The target was reactive intermediate/imine deaminase.

Target sequence: MKTKVTAKNAPAASGPFSHAVRANGLIFTSGQIGLTKEGKLLAGTLKDQIHQIMKNLQAVLKAADVTFADVVKTTIYVTDMSVYGDINEVYGSYFKDPFPAREVICVKALPLGATVEISLVAVDPSDTCCGGDCCDQCK

Starting minibinder sequence: SDAAAEFLRDAVLENDDYMDYYVAYNLLKDNAGNEDLEAVREAIEYAEELLEEAEDGPEVEEAKEIVEEALEAVKAALEELEARQQ

Modelled complex:
């Protein structure tokens, strides 16, 4: 069974996708690009756009009642691998050890001419074993 | 290293309610002295909206001061740039 997560503080999900879906104690986000809440790519540097992406993702995670600390997997799409160092600097600043599992993939294009897109998988600690407490009935 | 950025980053890692302060500071820092006026104005707008809506309290006061100082610096730089282009 899956349930929809809707984040009012993230750019609108305009299409056949949800901001995230919750299933079996996991939260799967849609990919986010550096859109402002007005639905336009943020003007500015690549680092500015990565910060905007992380803000959009945080709004989605917050709507699911989890934080970046609950993220177990990130997938990062780029249109040019030369941005790898900027990604490590900005993206990495939102995590501490243990870091999520991660992959970075260079693709031909991203929506709206974006240069970076990020999606997450998080664990919902409130959905593990009877609302975060371990009990025999959750086996 | 940037002591203000490190303070805000550590705050976010402890409590992600500080997220907007960290983002605002970095947008302002990245655009200090930037001649792309659209980017500069977007950074200013982000920070102004944050500060207008921010709650008062001792727990957020240092984060607010950091963003306010960076905002003032970027606004001053923008005014100088616009004066030269009159």
């Amino acid at each position: 069974m899956k349930t929809k997560v809707t984040a009012k503080n993230a750019p609108a999900a305009s299409g056949p996708f949800s901001h995230a879906v919750r299933a079996n104690g996991l939260i799967f986000t849609s990919g986010q690009i550096g859109l402002t809440k007005e639905g336009k790519l943020l003007a500015g540097t690549l680092k500015d756009q990565i910060h905007q992406i992380m803000k959009n993702l945080q709004a989605v995670l917050k709507a699911a009642d989890v934080t970046f600390a609950d993220v177990v997997k990130t997938t990062i799409y780029v249109t040019d691998m030369s941005v790898y160092g900027d990604i490590n600097e900005v993206y990495g600043s939102y995590f501490k050890d243990p870091f999520p599992a991660r992959e970075v993939i260079c693709v031909k294009a991203l929506p709206l001419g974006a240069t970076v897109e990020i999606s997450l998988v998080a664990v919902d600690p409130s959905d593990t074993c009877c609302g975060g407490d371990c009990c025999d009935q959750c086996k | 290293s940037d002591a203000a950025a490190e303070f805000l980053r550590d705050a976010v890692l402890e409590n992600d309610d500080y997220m907007d302060y960290y983002v605002a500071y970095n947008l302002l820092k990245d655009n200090a002295g930037n001649e792309d006026l659209e980017a500069v104005r977007e950074a200013i707008e982000y920070a102004e909206e944050l500060l207008e809506e921010a709650e008062d309290g001792p727990e957020v006061e240092e984060a607010k001061e950091i963003v306010e100082e960076a905002l003032e610096a970027v606004k001053a730089a923008l005014e100088e740039l616009e004066a030269r282009q009159q």

All structures and outcomes described here were computed; none was measured.

The first mutant, M19Y/V23P, pushed predicted binding sharply downward. In the starting design, which served as the template, M19 of helix 2 lay against the target's Q58, F68 and Y94, while V23 only grazed the target. The mutant could not be placed reliably. Tyrosine is bulkier and stiffer than methionine, and proline interrupts a helix's backbone hydrogen bonds, so either could have been responsible.

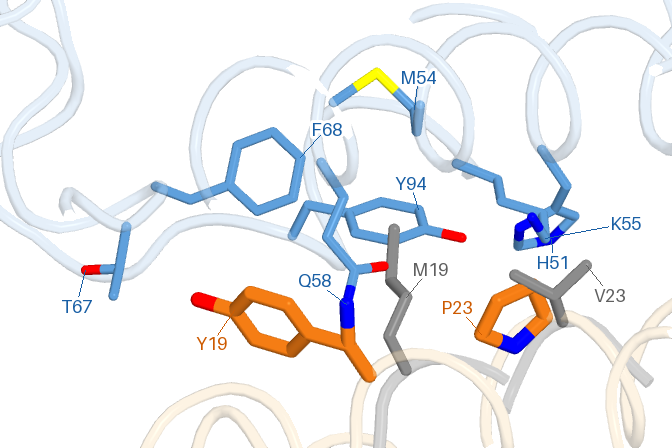
M19Y/V23P near the target's K55, Q58, F68 and Y94, with old side chains gray, new ones orange and target residues blue. Only one of the repeated predictions is pictured each time, with dashes for its possible hydrogen bonds; only those that persist from model to model count as bonds in the text.

Predicted affinity for the D30S/A39N mutant went down steeply. D30, in helix 2, had sat near the like charge of the target's D48, and A39, in helix 3, had only brushed the target's A43 and G44. No dependable complex emerged. Serine should have relieved charge repulsion, so these contacts did not explain the loss, although both new residues are relatively poor helix formers.

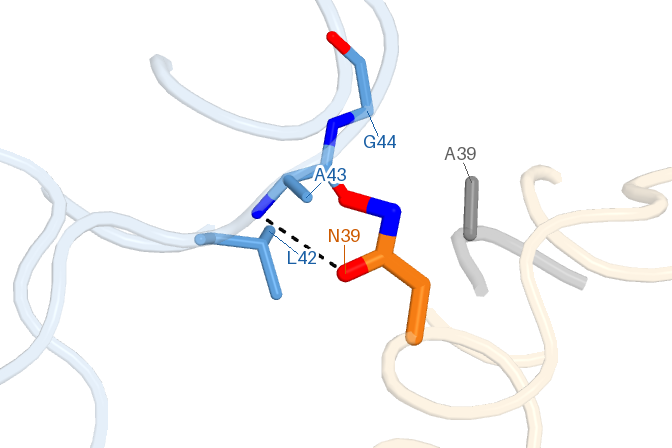
A39N beside the target's L42, A43 and G44.

For D30Y/E42W, the computed verdict was a large loss. E42, in helix 3, had rested on the target's L42 and A43 and hydrogen-bonded to the backbone of the latter. Tryptophan cannot accept a hydrogen bond as glutamate does, and either new aromatic ring may have crowded the interface, but the model was too uncertain to tell.

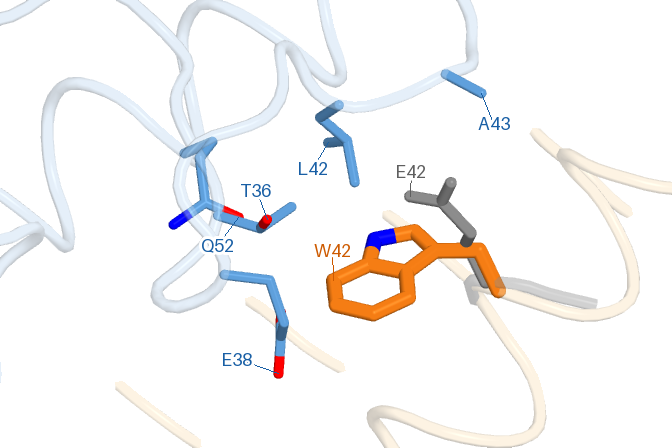
E42W, overlaid on the template's pose, near the target's L42, A43 and Q52.

For modelled binding to the target, V23A/E38K was very harmful. V23 had made only glancing contact with the target's H51, K55 and Y94, and the binder's E38, in helix 3, had leaned on the target's A43. The mutations trimmed a nonpolar side chain and reversed a charge. Such modest contacts gave no clear reason why the mutant lacked a credible binding position.

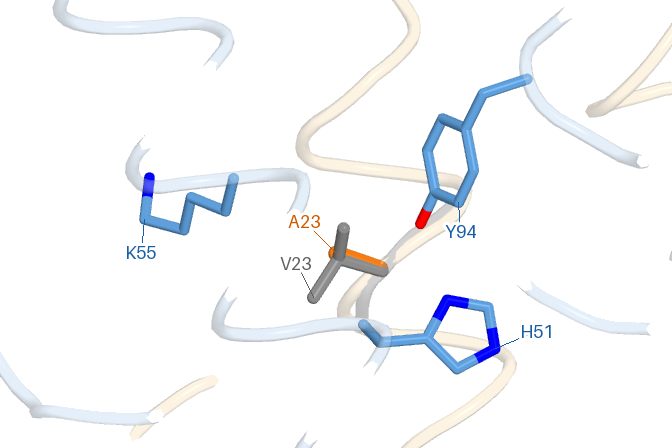
V23A, overlaid on the template's pose, facing the target's H51, K55 and Y94.

Predicted affinity after Y22F/E42K stood far below that of the template. Y22, in helix 2, had nestled against the target's H51, S93 and Y94 and hydrogen-bonded to that serine. Phenylalanine retains the ring without the hydroxyl, while lysine at binder position 42 replaces a hydrogen-bond acceptor with a positive donor. Losing either polar interaction might explain why no well-defined complex was found.

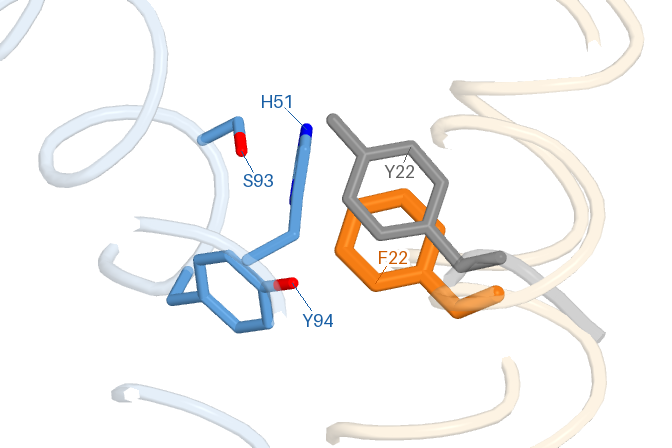
Y22F among the target's H51, S93 and Y94.

With N31T/E38D, the complex was expected to form much less readily, and its geometry was unresolved. N31, in helix 2, had hydrogen-bonded to the target's D48, and the binder's E38 had touched the target's A43. Both replacements have less reach and may have fallen short of these partners.

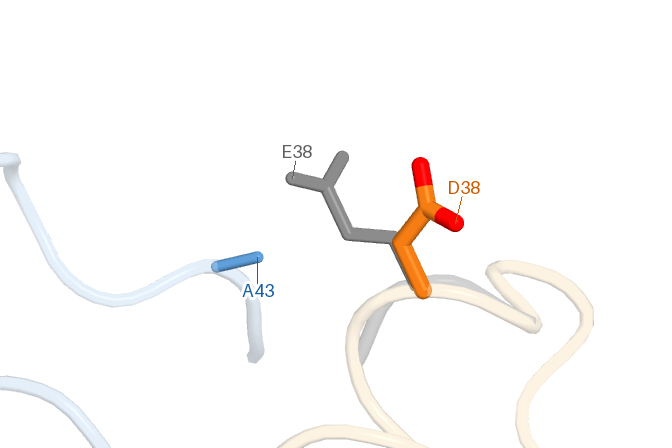
E38D, overlaid on the template's pose, near the target's A43.

In essence, L27M/D30F drove predicted binding far downward. Both positions lay in helix 2 near the target's D48, which L27 had contacted directly. The mutant had no trustworthy placement. A phenyl ring may have been ill suited to this charged patch, or flexible methionine may have fitted less snugly than leucine.

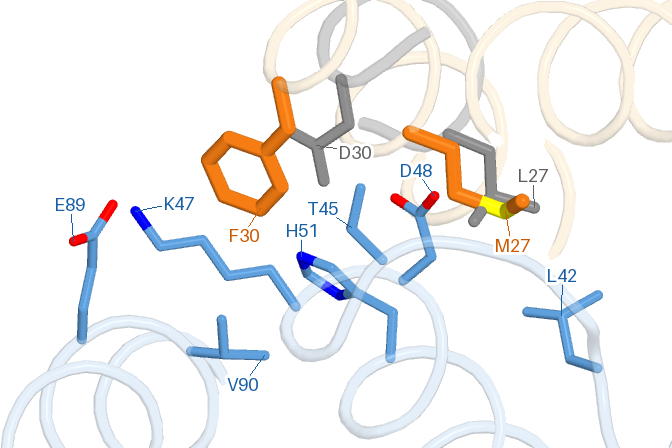
L27M/D30F near the target's T45, K47, D48 and H51.

Computed affinity for the R9T/D16E mutant dropped greatly. R9, in helix 1, had lain along the target's S93 and hydrogen-bonded to its backbone, and D16, in helix 2, had touched the target's T67. Threonine lacks arginine's reach, and glutamate moves the negative charge farther out. Which mattered was unclear, as the partners found no convincing arrangement.

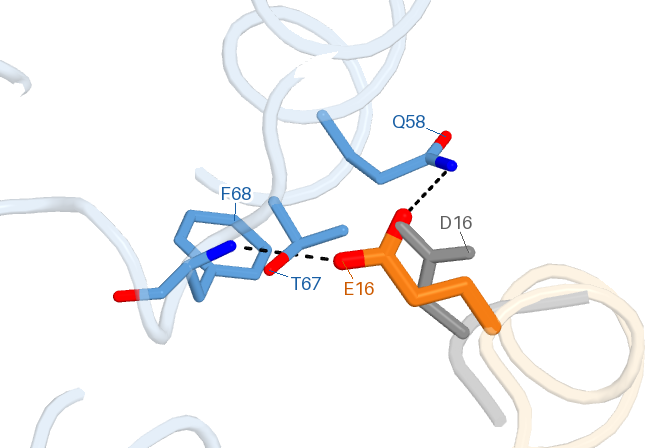
D16E near the target's Q58, T67 and F68.

The prediction for M19E/E42Y was a heavy loss. Glutamate at binder position 19 would have brought a charge against the target's aromatic F68 and Y94, where shedding its water is costly. Tyrosine at binder position 42 removed the carboxylate beside the target's A43. Both explanations remained inferences, since the modelled complex was unreliable.

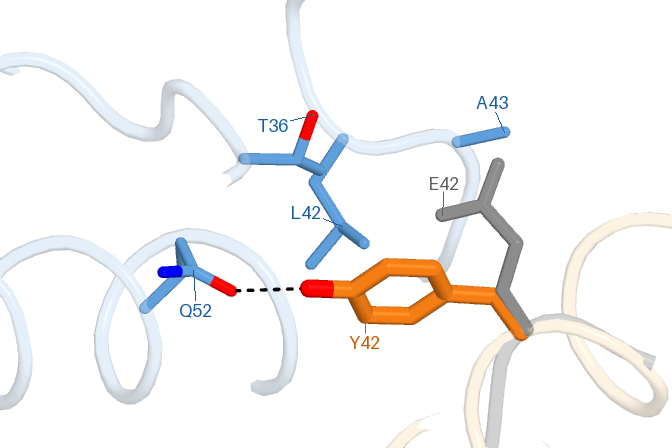
E42Y near the target's T36, L42, A43 and Q52.

D17S/Y22A was highly detrimental to predicted binding. D17, in helix 2, had formed a salt bridge with the target's K62, which neutral serine cannot reproduce. Alanine stripped away both the ring and the hydroxyl that Y22 had presented to the target's H51, S93 and Y94. The two losses plausibly combined to leave the binder without a settled position.

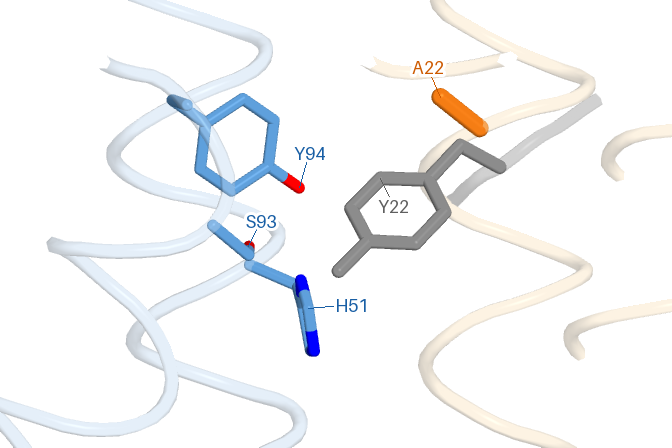
Y22A opposite the target's H51, S93 and Y94.

Modelled affinity after M19L/A39E stood above that of the template. L19 kept methionine's contacts with the target's Q58 and Y94 and exchanged the target's F68 for K55. E39 made no persistent contact, although glutamate could favor the helix or help solubility.

The interface also shifted elsewhere. The binder's L13 reached the target's Y94, and Y46 in helix 3 settled onto the target's T36 and L42. Meanwhile, the binder's E38 lost its packing on the target's A43, and E42 its packing on the target's L42. A branched nonpolar residue at position 19 may have seated the helices better, but the two mutations were not separated. This mutant became the template.

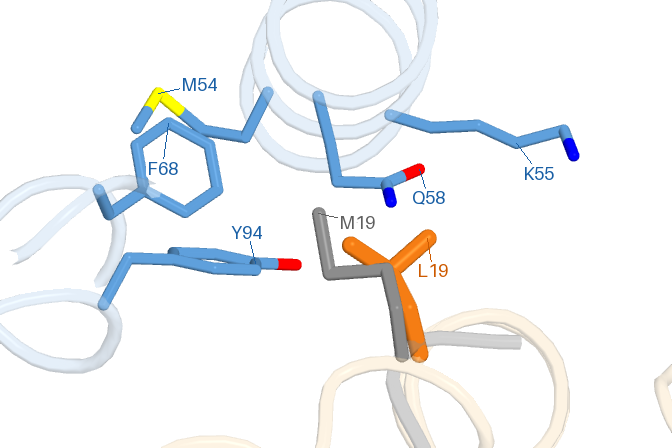
M19L among the target's K55, Q58, F68 and Y94.

Given N26T/D30N, the complex was predicted to form about as readily as the template's. In helix 2, T26 preserved asparagine's contact with the target's H51 and added a hydrogen bond to it. N30 replaced a like-charge approach to the target's D48 with a hydrogen bond, but gave up D30's packing there and its bond to the target's T45. The binder's R9 also lost its bond to the backbone of the target's S93. Gains and losses apparently balanced, and neither mutation was retained.

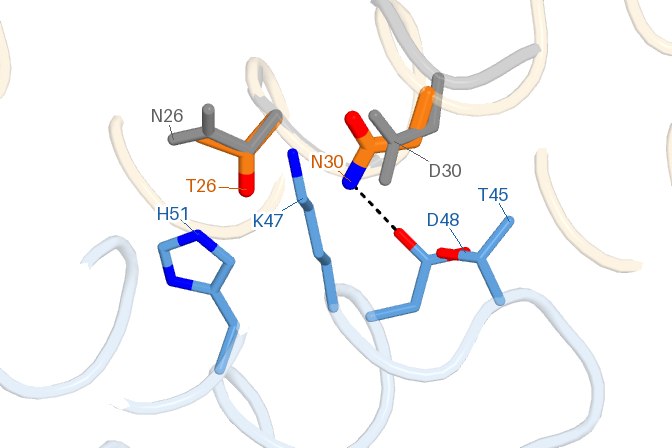
N26T/D30N beside the target's T45, K47, D48 and H51.

On the whole, E14N/L19Q sent predicted binding steeply downward. In helix 1, N14 lost the salt bridge that E14 had made with the target's K96. Q19 still met the target's K55 and Q58 but left its Y94, consistent with a polar amide being a poorer partner than leucine for that ring. The bond from the binder's R9 to the target's S93 disappeared again, but since the preceding mutant had tolerated this, the salt bridge and aromatic contact were likelier causes.

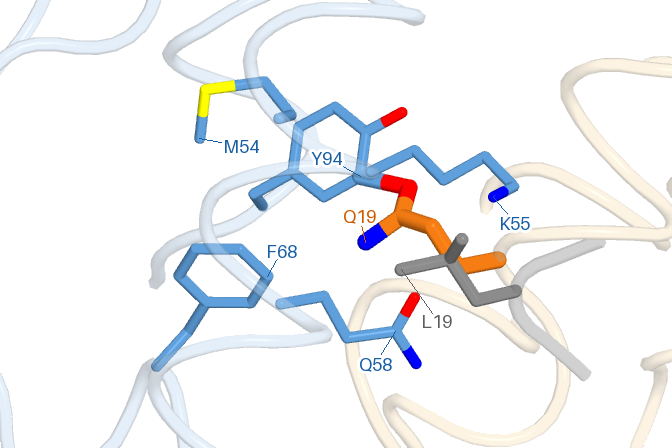
L19Q near the target's K55, Q58 and Y94.

Expected affinity for the Y46R/L50Q mutant fell a long way, and no firm binding mode remained. In helix 3, Y46 had covered the target's T36, L42 and Q52, hydrogen-bonding to the last, and L50 had lain against the target's K55. Trading these largely nonpolar surfaces for flexible, hydrophilic side chains probably weakened the packing.

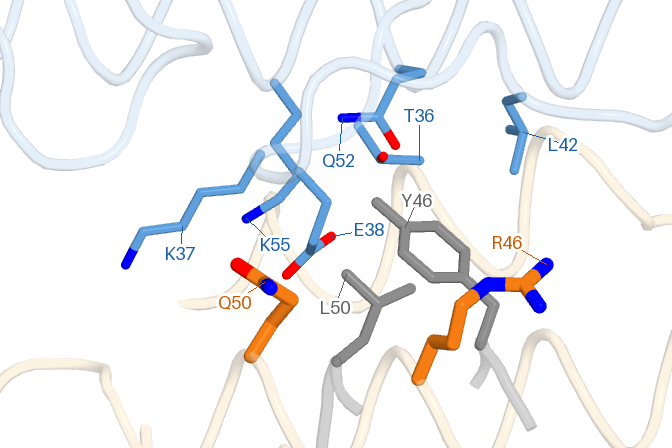
Y46R/L50Q, overlaid on the template's pose, near the target's T36, L42, Q52 and K55.

For L27P/N31P, the calculation returned a severe loss. L27 had pressed against the target's D48, which N31 only skimmed in this template. Two prolines about a turn apart probably distorted helix 2, which carried much of the interface, and no reliable complex was obtained.

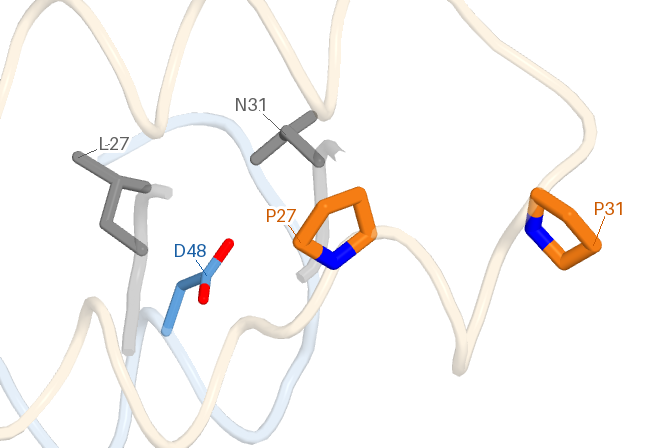
L27P/N31P, overlaid on the template's pose, beside the target's D48.

For computed binding, Y46W/E53W was strongly unfavorable. Tryptophan kept binder position 46 aromatic, but with a larger ring and no hydroxyl to offer the target's Q52. Replacing E53, also in helix 3, removed a negative charge near the target's E38. The mutant's position was indeterminate, and the added bulk may have outweighed any relief of repulsion.

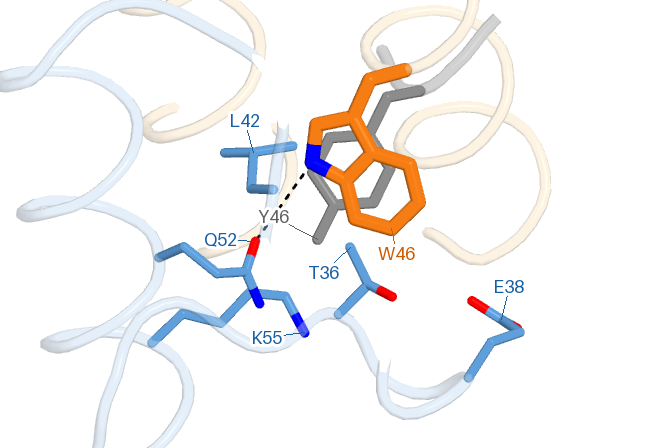
Y46W near the target's T36, L42 and Q52.

Predicted affinity after V12M/L19I stood higher than that of the template. V12, in helix 1, had made no lasting contact, whereas the longer M12 reached the target's Y94. I19 stayed on the target's Q58 and Y94 but left its K55. The binder's L13 moved from the target's F95 to K96, and D16 gained packing and a salt bridge with the target's K62. Fuller nonpolar cover of the tyrosine and the new charge pair offered plausible explanations, though neither mutation could be credited alone. Both were retained.

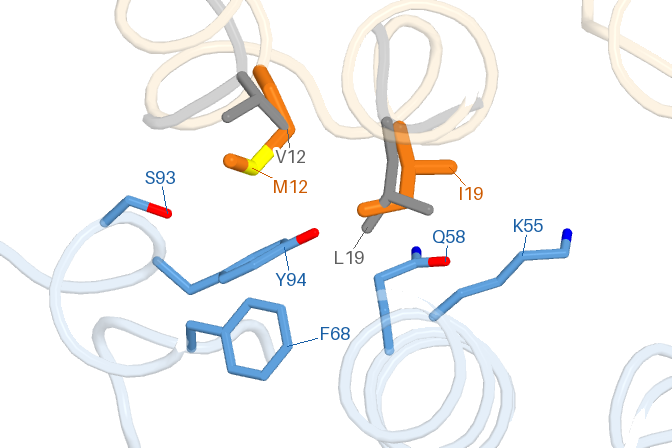
V12M/L19I near the target's Q58, S93 and Y94.

This mutant was the best design overall. It differed from the start by V12M/M19I/A39E, had a confidently modelled interface and was predicted to bind far better.

Final sequence: SDAAAEFLRDAMLENDDYIDYYVAYNLLKDNAGNEDLEEVREAIEYAEELLEEAEDGPEVEEAKEIVEEALEAVKAALEELEARQQ

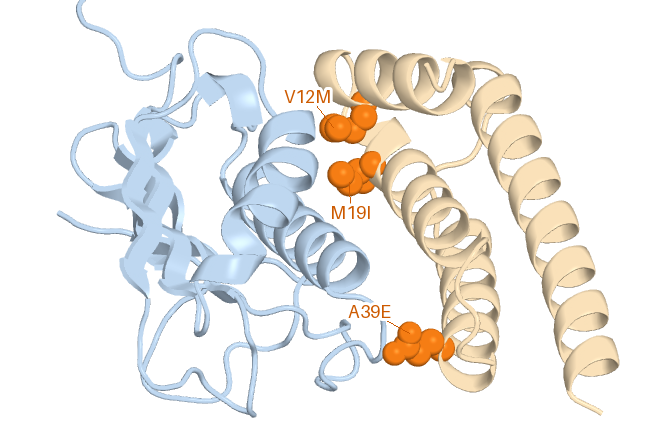
The final complex, with the target pale blue, the binder pale orange and side chains that differ from the start shown as orange spheres.

The predictions favored a binder that surrounded the target's Y94 with nonpolar side chains: methionine at position 12, leucine at 13, isoleucine or leucine at 19, and tyrosine at 22, whose hydroxyl could also bond to the target's S93. Around this center, the best design paired acidic residues with the target's lysines: E14 with K96, D16 and D17 with K62, and D20 with K55. The binder's R9 held the backbone of the target's S93 and F95. In helix 3, the binder's Y46 supplied a ring for the target's T36 and L42 and a hydrogen bond to its Q52, while L50 lay against the target's K55. Near the target's H51 and D48, binder positions 26 and 30 accepted a pair of small polar replacements without net gain.

The predictions disfavored mutants with prolines in helix 2, polar or aromatic residues at position 19, aromatic residues at 30, or replacements for Y22, E42 or Y46. Because every mutant carried two mutations, these cautions applied most firmly to the combinations tested.